# Designing a nanobody against an alphaproteobacterial globin

The target is a globin from Alphaproteobacteria: MTVEVATKAPAAPTPFELFGGAVAVRKLVDRFYDLMEGDPDYAALRALHAADLDPMRDSLTGFLIAWLGGPRDWFDARPGGPCVMSMHRKVAIDSTVADQWLFAMSRALDSCAIDAPLRSAIITAFTRMAGGMVNR

The starting nanobody, numbered sequentially along its chain: QWQLVESGGGLVQAGGSLRLSCTASGFTDIPILTAWYRQTAGNEREWVAFILYSGKPRYAKSVKGRFTISRDNAKNTVYLQMNSLKPEDTAVYYCATVTLSPDRPSVEHWGQGTPVTVSS

Here is the predicted structure of the unmutated complex.
Amino acid sequence: MTVEVATKAPAAPTPFELFGGAVAVRKLVDRFYDLMEGDPDYAALRALHAADLDPMRDSLTGFLIAWLGGPRDWFDARPGGPCVMSMHRKVAIDSTVADQWLFAMSRALDSCAIDAPLRSAIITAFTRMAGGMVNR
Amino acid sequence: QWQLVESGGGLVQAGGSLRLSCTASGFTDIPILTAWYRQTAGNEREWVAFILYSGKPRYAKSVKGRFTISRDNAKNTVYLQMNSLKPEDTAVYYCATVTLSPDRPSVEHWGQGTPVTVSS
Repeated sequence: MTVEVATKAPAAPTPFELFGGAVAVRKLVDRFYDLMEGDPDYAALRALHAADLDPMRDSLTGFLIAWLGGPRDWFDARPGGPCVMSMHRKVAIDSTVADQWLFAMSRALDSCAIDAPLRSAIITAFTRMAGGMVNR
Repeated sequence: QWQLVESGGGLVQAGGSLRLSCTASGFTDIPILTAWYRQTAGNEREWVAFILYSGKPRYAKSVKGRFTISRDNAKNTVYLQMNSLKPEDTAVYYCATVTLSPDRPSVEHWGQGTPVTVSS
């Protein structure tokens, strides 16, 4: 009896695959939070976070994996809807905090080995994301 | 709100050429890439080529050297130039565009398809 091996149909890559998969996303997130923790240029942003950043590292990694078209575990685990914007309504976010978030994330992206068109598209999306969170 | 419309399909003799077009309208998301796929009856869609937004093209082995994918950003159009066509290239050709949104997972948008028939 021959054992059948499941083969994936050929497909164009997802942004998740183009980014380098889950390991690459975790590296981005870790660099982002390392910058937030260690660079006083991000002090206003840092002040909105708990002393222990490990839960946020896990959560942001899971979100970005799914957002890029990877495994959707982060969304599947959140009853009542996966709206990132509404999750931030309880936090006072002004343009200073949003700018710090974007700049730290852009620096973290600079350390990733991804094609320039993908990097530019992700920065554009992050810019819109940060701007949409401003509530003050 | 958004649409992808393929055109340029038809009947052609083996050895001939066709150029397919995929025109996008109504997009509010950020495009990452556009790909061409093809499908014969009873089979899964098969990847043919993709092009990153302003980026490098990639090709399936079966079409490399014969097909060329290109982009005209001013017209929001991606082209598939198909040369040296073979009967095995007969299929319905689809374009698909992968986008990012600020607060939703990446989405793949599909056209309705354009049939290509290559006769011996």

Every structure and every change in binding here comes from prediction, not experiment.

Mutant 1. Phe50Leu/Leu52Phe is predicted to destabilize the complex severely. In the starting nanobody's CDR2, Phe50 rests on the globin's Ala12 and Pro13, while Leu52 grazes its Leu18 and Asp115. The mutant cannot be docked reliably. Losing a ring at 50 or adding bulk at 52 could be responsible, and the starting design remains the incumbent.

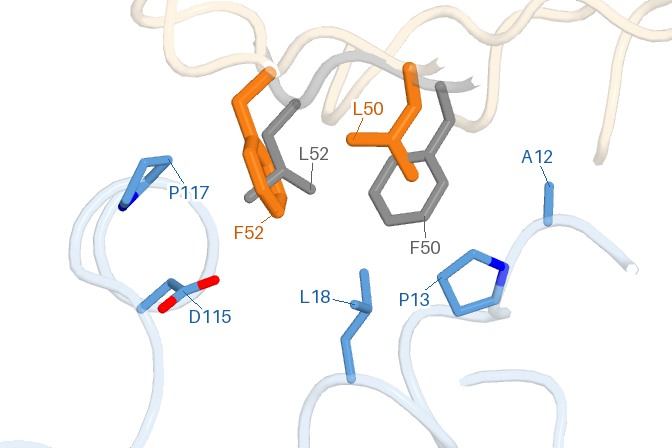
Phe50Leu/Leu52Phe, with old side chains in gray, new ones in orange, and globin Ala12, Pro13, Leu18, Asp115 and Pro117 in blue. Each close-up shows one of several predicted models, with close polar atoms joined by dashes; the text follows the consensus of the predictions, so the two can differ.

Mutant 2. Ile32Tyr is predicted to weaken binding greatly. Ile32, in CDR1, sits against Pro15 and Leu118 on the globin's helices. No trustworthy arrangement emerges with tyrosine, perhaps because this nonpolar patch has no room for a large ring with a polar tip.

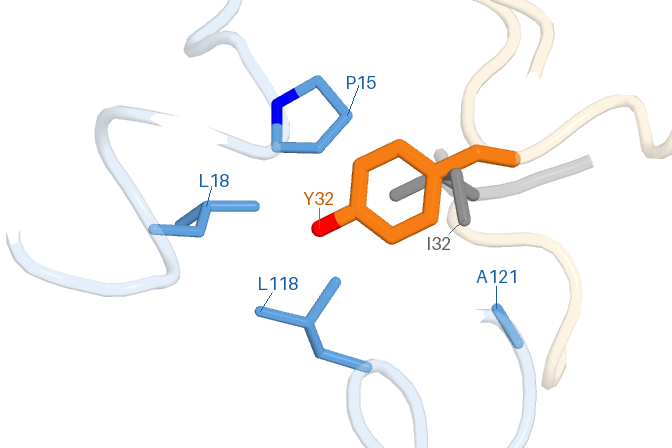
Ile32Tyr beside globin Pro15, Leu18, Leu118 and Ala121.

Mutant 3. With Leu52Asn, the prediction is a sharply destabilized complex. Leu52 only brushes the target's Leu18 and Asp115, yet asparagine leaves the nanobody's placement uncertain. Nonpolar character may matter here, though such light contact hardly explains so large a loss.

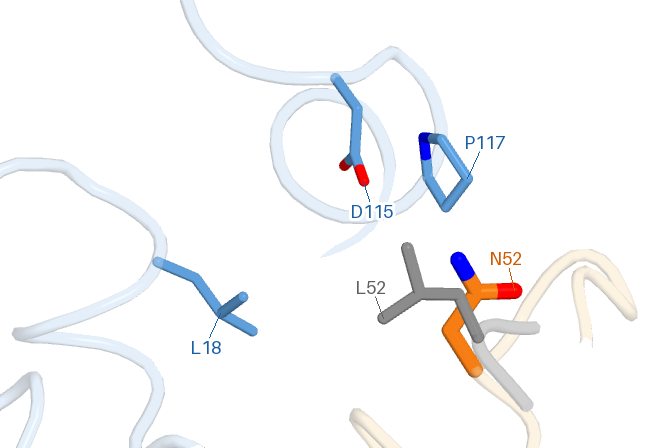
Leu52Asn with globin Leu18, Asp115 and Pro117.

Mutant 4. Ile32Leu/Pro105Ala is predicted to weaken binding drastically. Leucine shifts the branch point of the side chain facing globin Pro15 and Leu118, while alanine removes a rigid CDR3 ring that lies against globin Arg72 and Phe75. There is no dependable model of the mutant complex, and either edit could be to blame.

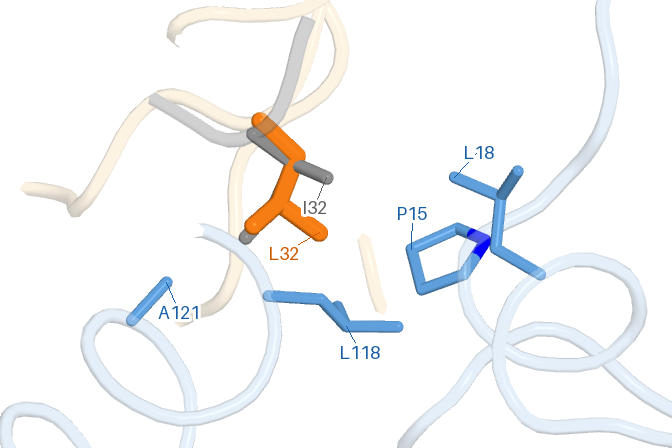
Ile32Leu near globin Pro15, Leu18, Leu118 and Ala121.

Mutant 5. Strong destabilization is predicted for Pro31Ile/Val98Phe. Pro31 has no lasting contact with the target but may shape CDR1, and Val98, in CDR3, meets the target's Pro15. A looser loop or crowding by phenylalanine might explain why no convincing complex forms in the model.

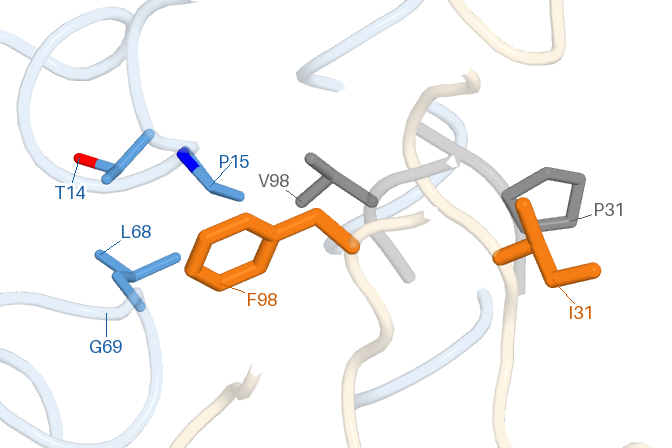
Pro31Ile/Val98Phe with globin Thr14, Pro15, Leu68 and Gly69.

Mutant 6. Phe50Arg/Pro105Leu/Ser106Val is predicted to weaken binding by a wide margin. The rings that meet globin Ala12 and Pro13 on one side, and Arg72 and Phe75 on the other, are both replaced. So is Ser106, which nestles against globin Pro15 and Leu68 and forms a backbone-to-backbone hydrogen bond with globin Trp67. Branched valine may fit poorly there, but the mutant's geometry is unresolved and the causes cannot be separated.

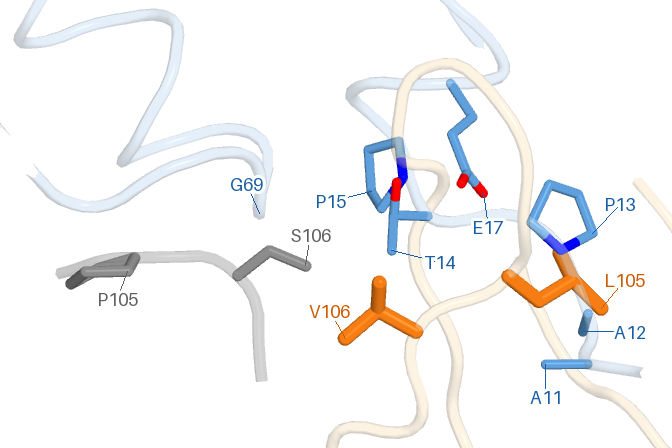
Pro105Leu/Ser106Val, laid onto the earlier design's pose, with globin Ala11 through Pro15, Glu17 and Gly69.

Mutant 7. Ser101Asp leaves predicted binding essentially unchanged. This CDR3 position hydrogen-bonds to the target's Trp67 through its backbone, which serine and aspartate offer equally well. The edit is not kept.

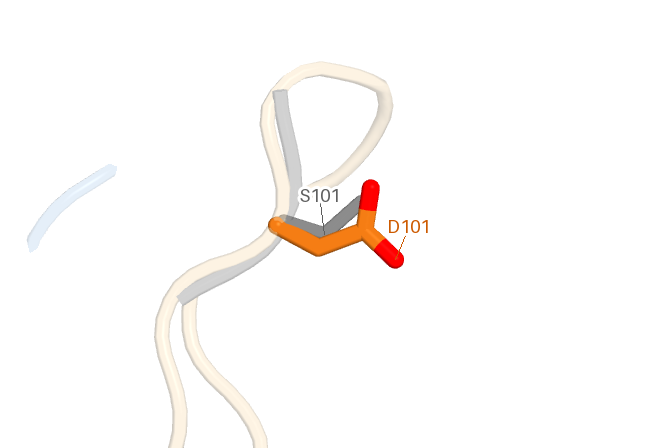
Ser101Asp, with no globin residue close enough to draw.

Mutant 8. Val107Thr is predicted to stabilize the complex, and this mutant becomes the incumbent. Neither residue at this CDR3 position engages the globin steadily, so the contacts do not explain the gain. Threonine keeps valine's branched shape while swapping a methyl for a hydroxyl, which might suit the loop or the surrounding water.

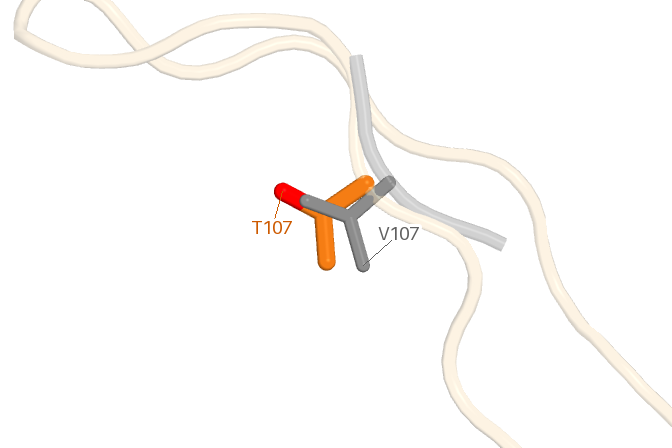
Val107Thr, with no target residue near enough to show.

Mutant 9. Tyr53Ile/Val98Thr is predicted to strengthen binding. Tyr53, in CDR2, has no consistent partner, whereas isoleucine settles onto the globin's Pro117. Thr98 preserves valine's contact with globin Pro15. The added nonpolar contact is a plausible source of the gain, though neither edit is tested alone. Both join Thr107 in the incumbent.

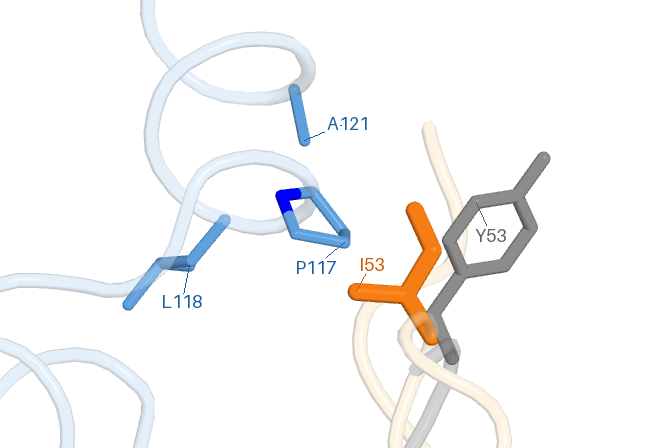
Tyr53Ile beside globin Pro117, Leu118 and Ala121.

Mutant 10. For Ala35Phe/Ile53Met, the prediction is much weaker binding. In CDR1, Phe35 presses on globin Ala12, which alanine scarcely reaches. Meanwhile Met53 only skims globin Pro117, and the nanobody's Ser54 loses its own contact with that proline. The new ring may displace the nanobody, or flexible methionine may fit less snugly than isoleucine.

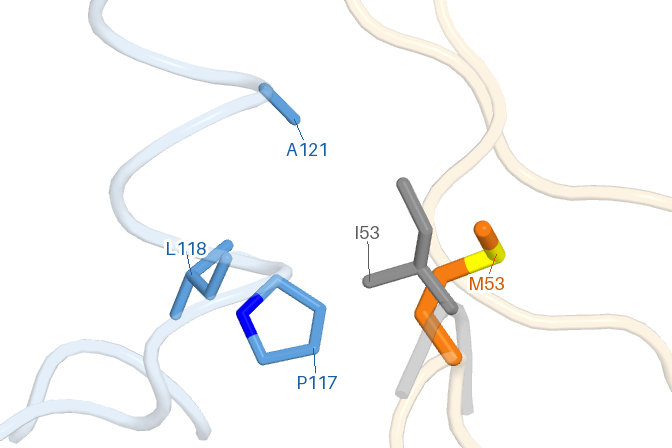
Ile53Met with globin Pro117, Leu118 and Ala121.

Mutant 11. Ser54Thr/Leu100Phe is predicted to destabilize the complex heavily. In the incumbent, Ser54 touches target Pro117, and Leu100 of CDR3 tucks among target Pro15, Trp67 and Ile122. Phenylalanine may overfill that hydrophobic site, although the mutant yields no credible structure and threonine's extra methyl could also interfere.

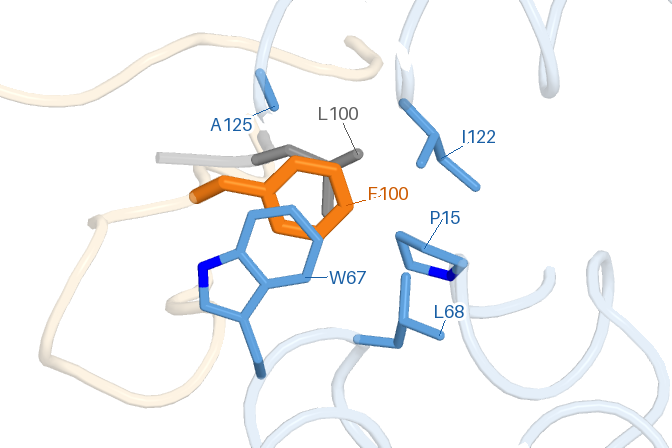
Leu100Phe among globin Pro15, Trp67, Leu68, Ile122 and Ala125.

Mutant 12. Ile32Tyr/Pro102Trp/Arg104Ile is predicted to weaken binding severely. In the incumbent's CDR3, Pro102 lies against globin Arg128 and Met129, and Arg104 just reaches globin Trp67. The mutant's position on the target is uncertain. Ile32Tyr alone has a similar effect in mutant 2, so little can be concluded about its companions.

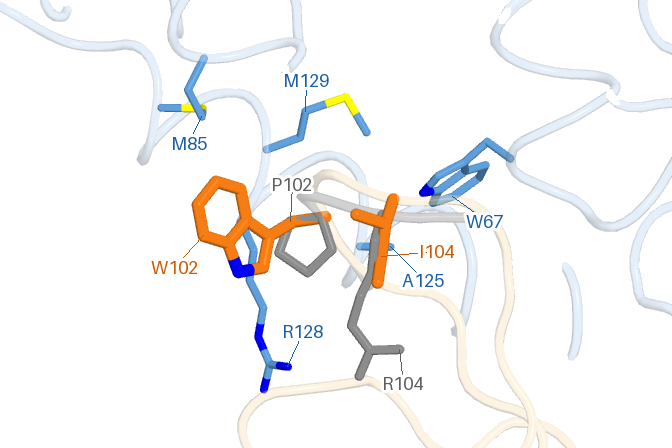
Pro102Trp/Arg104Ile with globin Trp67, Met85, Ala125, Arg128 and Met129.

Mutant 13. A far less stable complex is predicted for Asp103Ala/Ser106Gly. Asp103 grazes globin Met85, and alanine makes only glancing contact with globin Trp67, Val84 and Met85. Gly106 retains the backbone hydrogen bond to the target's Trp67 but gives up serine's packing against its Pro15 and Leu68. That loss, with glycine's flexibility, is a reasonable explanation, though the edit at 103 may contribute.

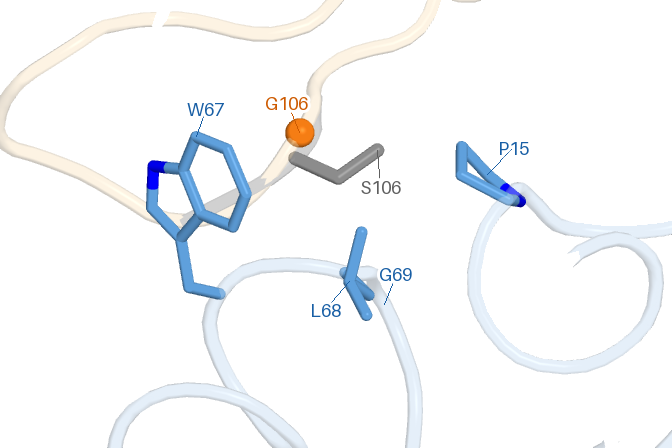
Ser106Gly near globin Pro15, Trp67, Leu68 and Gly69.

Mutant 14. Ile30Asp is predicted to weaken binding. Ile30, in CDR1, lies along a globin helix, touching Ala121, Thr124, Ala125 and Arg128, and aspartate holds none of these contacts. The nanobody's Asp29 gains a salt bridge to globin Arg128, but this apparently cannot repay the lost nonpolar packing.

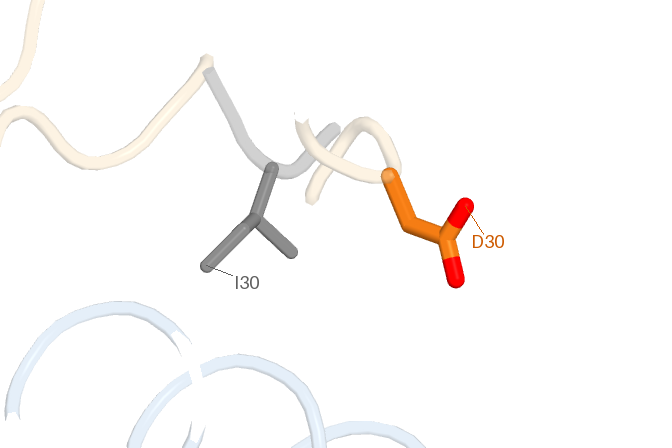
Ile30Asp, with the old binder laid onto the new pose and no globin residue close enough to draw.

Mutant 15. Ile53Leu is predicted to leave the complex about as stable as before. Leucine still covers globin Pro117, although the nanobody's Ser54 slips away from it. Either branched aliphatic side chain seems to serve, and the Ser54 contact looks dispensable. The incumbent stands.

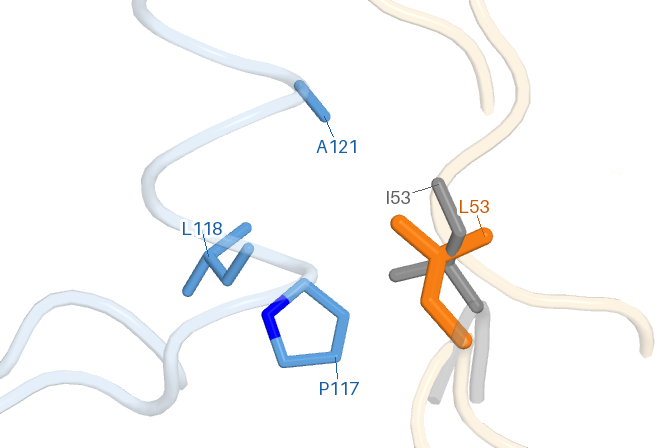
Ile53Leu beside globin Pro117, Leu118 and Ala121.

Mutant 16. Phe50His/Ile53Leu/Ser101Arg is predicted to strengthen binding, and all three edits are kept. His50 maintains a ring against globin Ala12 and Pro13, Leu53 stays on globin Pro117, and Arg101 keeps the backbone hydrogen bond to globin Trp67. Elsewhere in the nanobody, Trp47 regains contact with target Ala12, Leu100 reaches target Ala125, and Ser54 leaves target Pro117. Since Ile53Leu alone is neutral, the gain probably involves His50, Arg101 or the combination, perhaps through a small shift in fit.

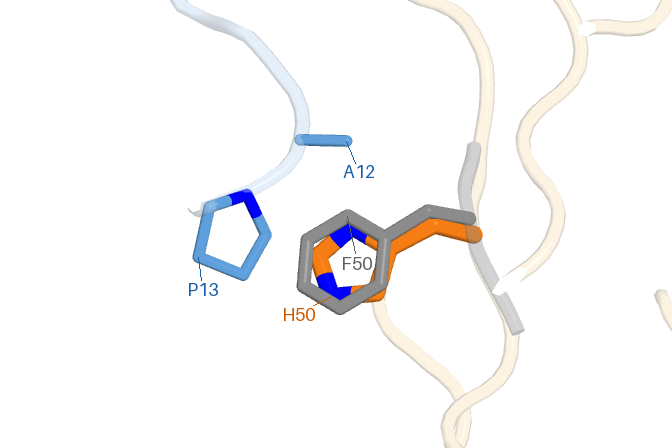
Phe50His with globin Ala12 and Pro13.

Mutant 16 is the best design overall. It carries Phe50His/Tyr53Leu/Val98Thr/Ser101Arg/Val107Thr relative to the start, has a confidently modelled interface, and is predicted to bind far more strongly.

Its sequence: QWQLVESGGGLVQAGGSLRLSCTASGFTDIPILTAWYRQTAGNEREWVAHILLSGKPRYAKSVKGRFTISRDNAKNTVYLQMNSLKPEDTAVYYCATTTLRPDRPSTEHWGQGTPVTVSS

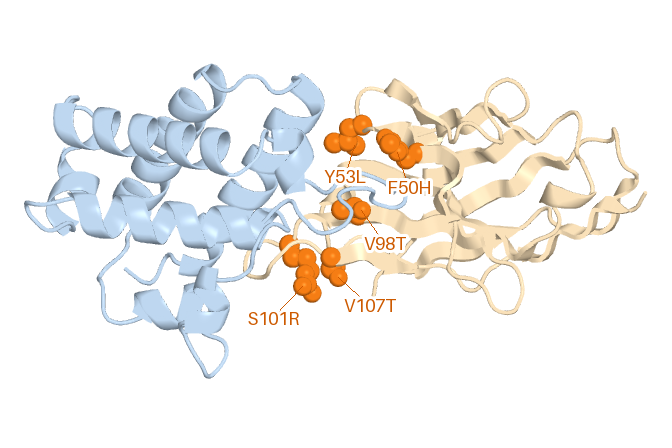
The whole final complex, with the globin in pale blue, the nanobody in pale orange, and side chains that differ from the start as orange spheres.

The predictions favor a binder that meets this globin's helices with medium-sized aliphatic side chains. Ile30 lies along the target's Ala121 to Arg128 stretch, Ile32 on its Pro15 and Leu118, Leu52 on its Leu18, and leucine or isoleucine at 53 on its Pro117. Leu100 fits among target Pro15, Trp67, Ile122 and Ala125.

The globin's Pro10 to Pro13 loop is met mostly by rings: the nanobody's Trp47 and histidine or phenylalanine at 50, helped by Leu33 and a hydrogen bond from Tyr37 to the backbone of globin Ala12. Around globin Trp67, CDR3 relies on backbone hydrogen bonds from positions 101, 102, 104 and 106, with packing from Pro102, Pro105 and the small Ser106. Position 101 tolerates either charge, and threonine suits 98 and 107.

The predictions argue against aspartate at 30, tyrosine at 32 and asparagine at 52. Less certainly, because these edits come in combinations, they also disfavor large rings at 35, 52, 98 and 100, removing the ring at 50, and replacing Pro105 or Ser106.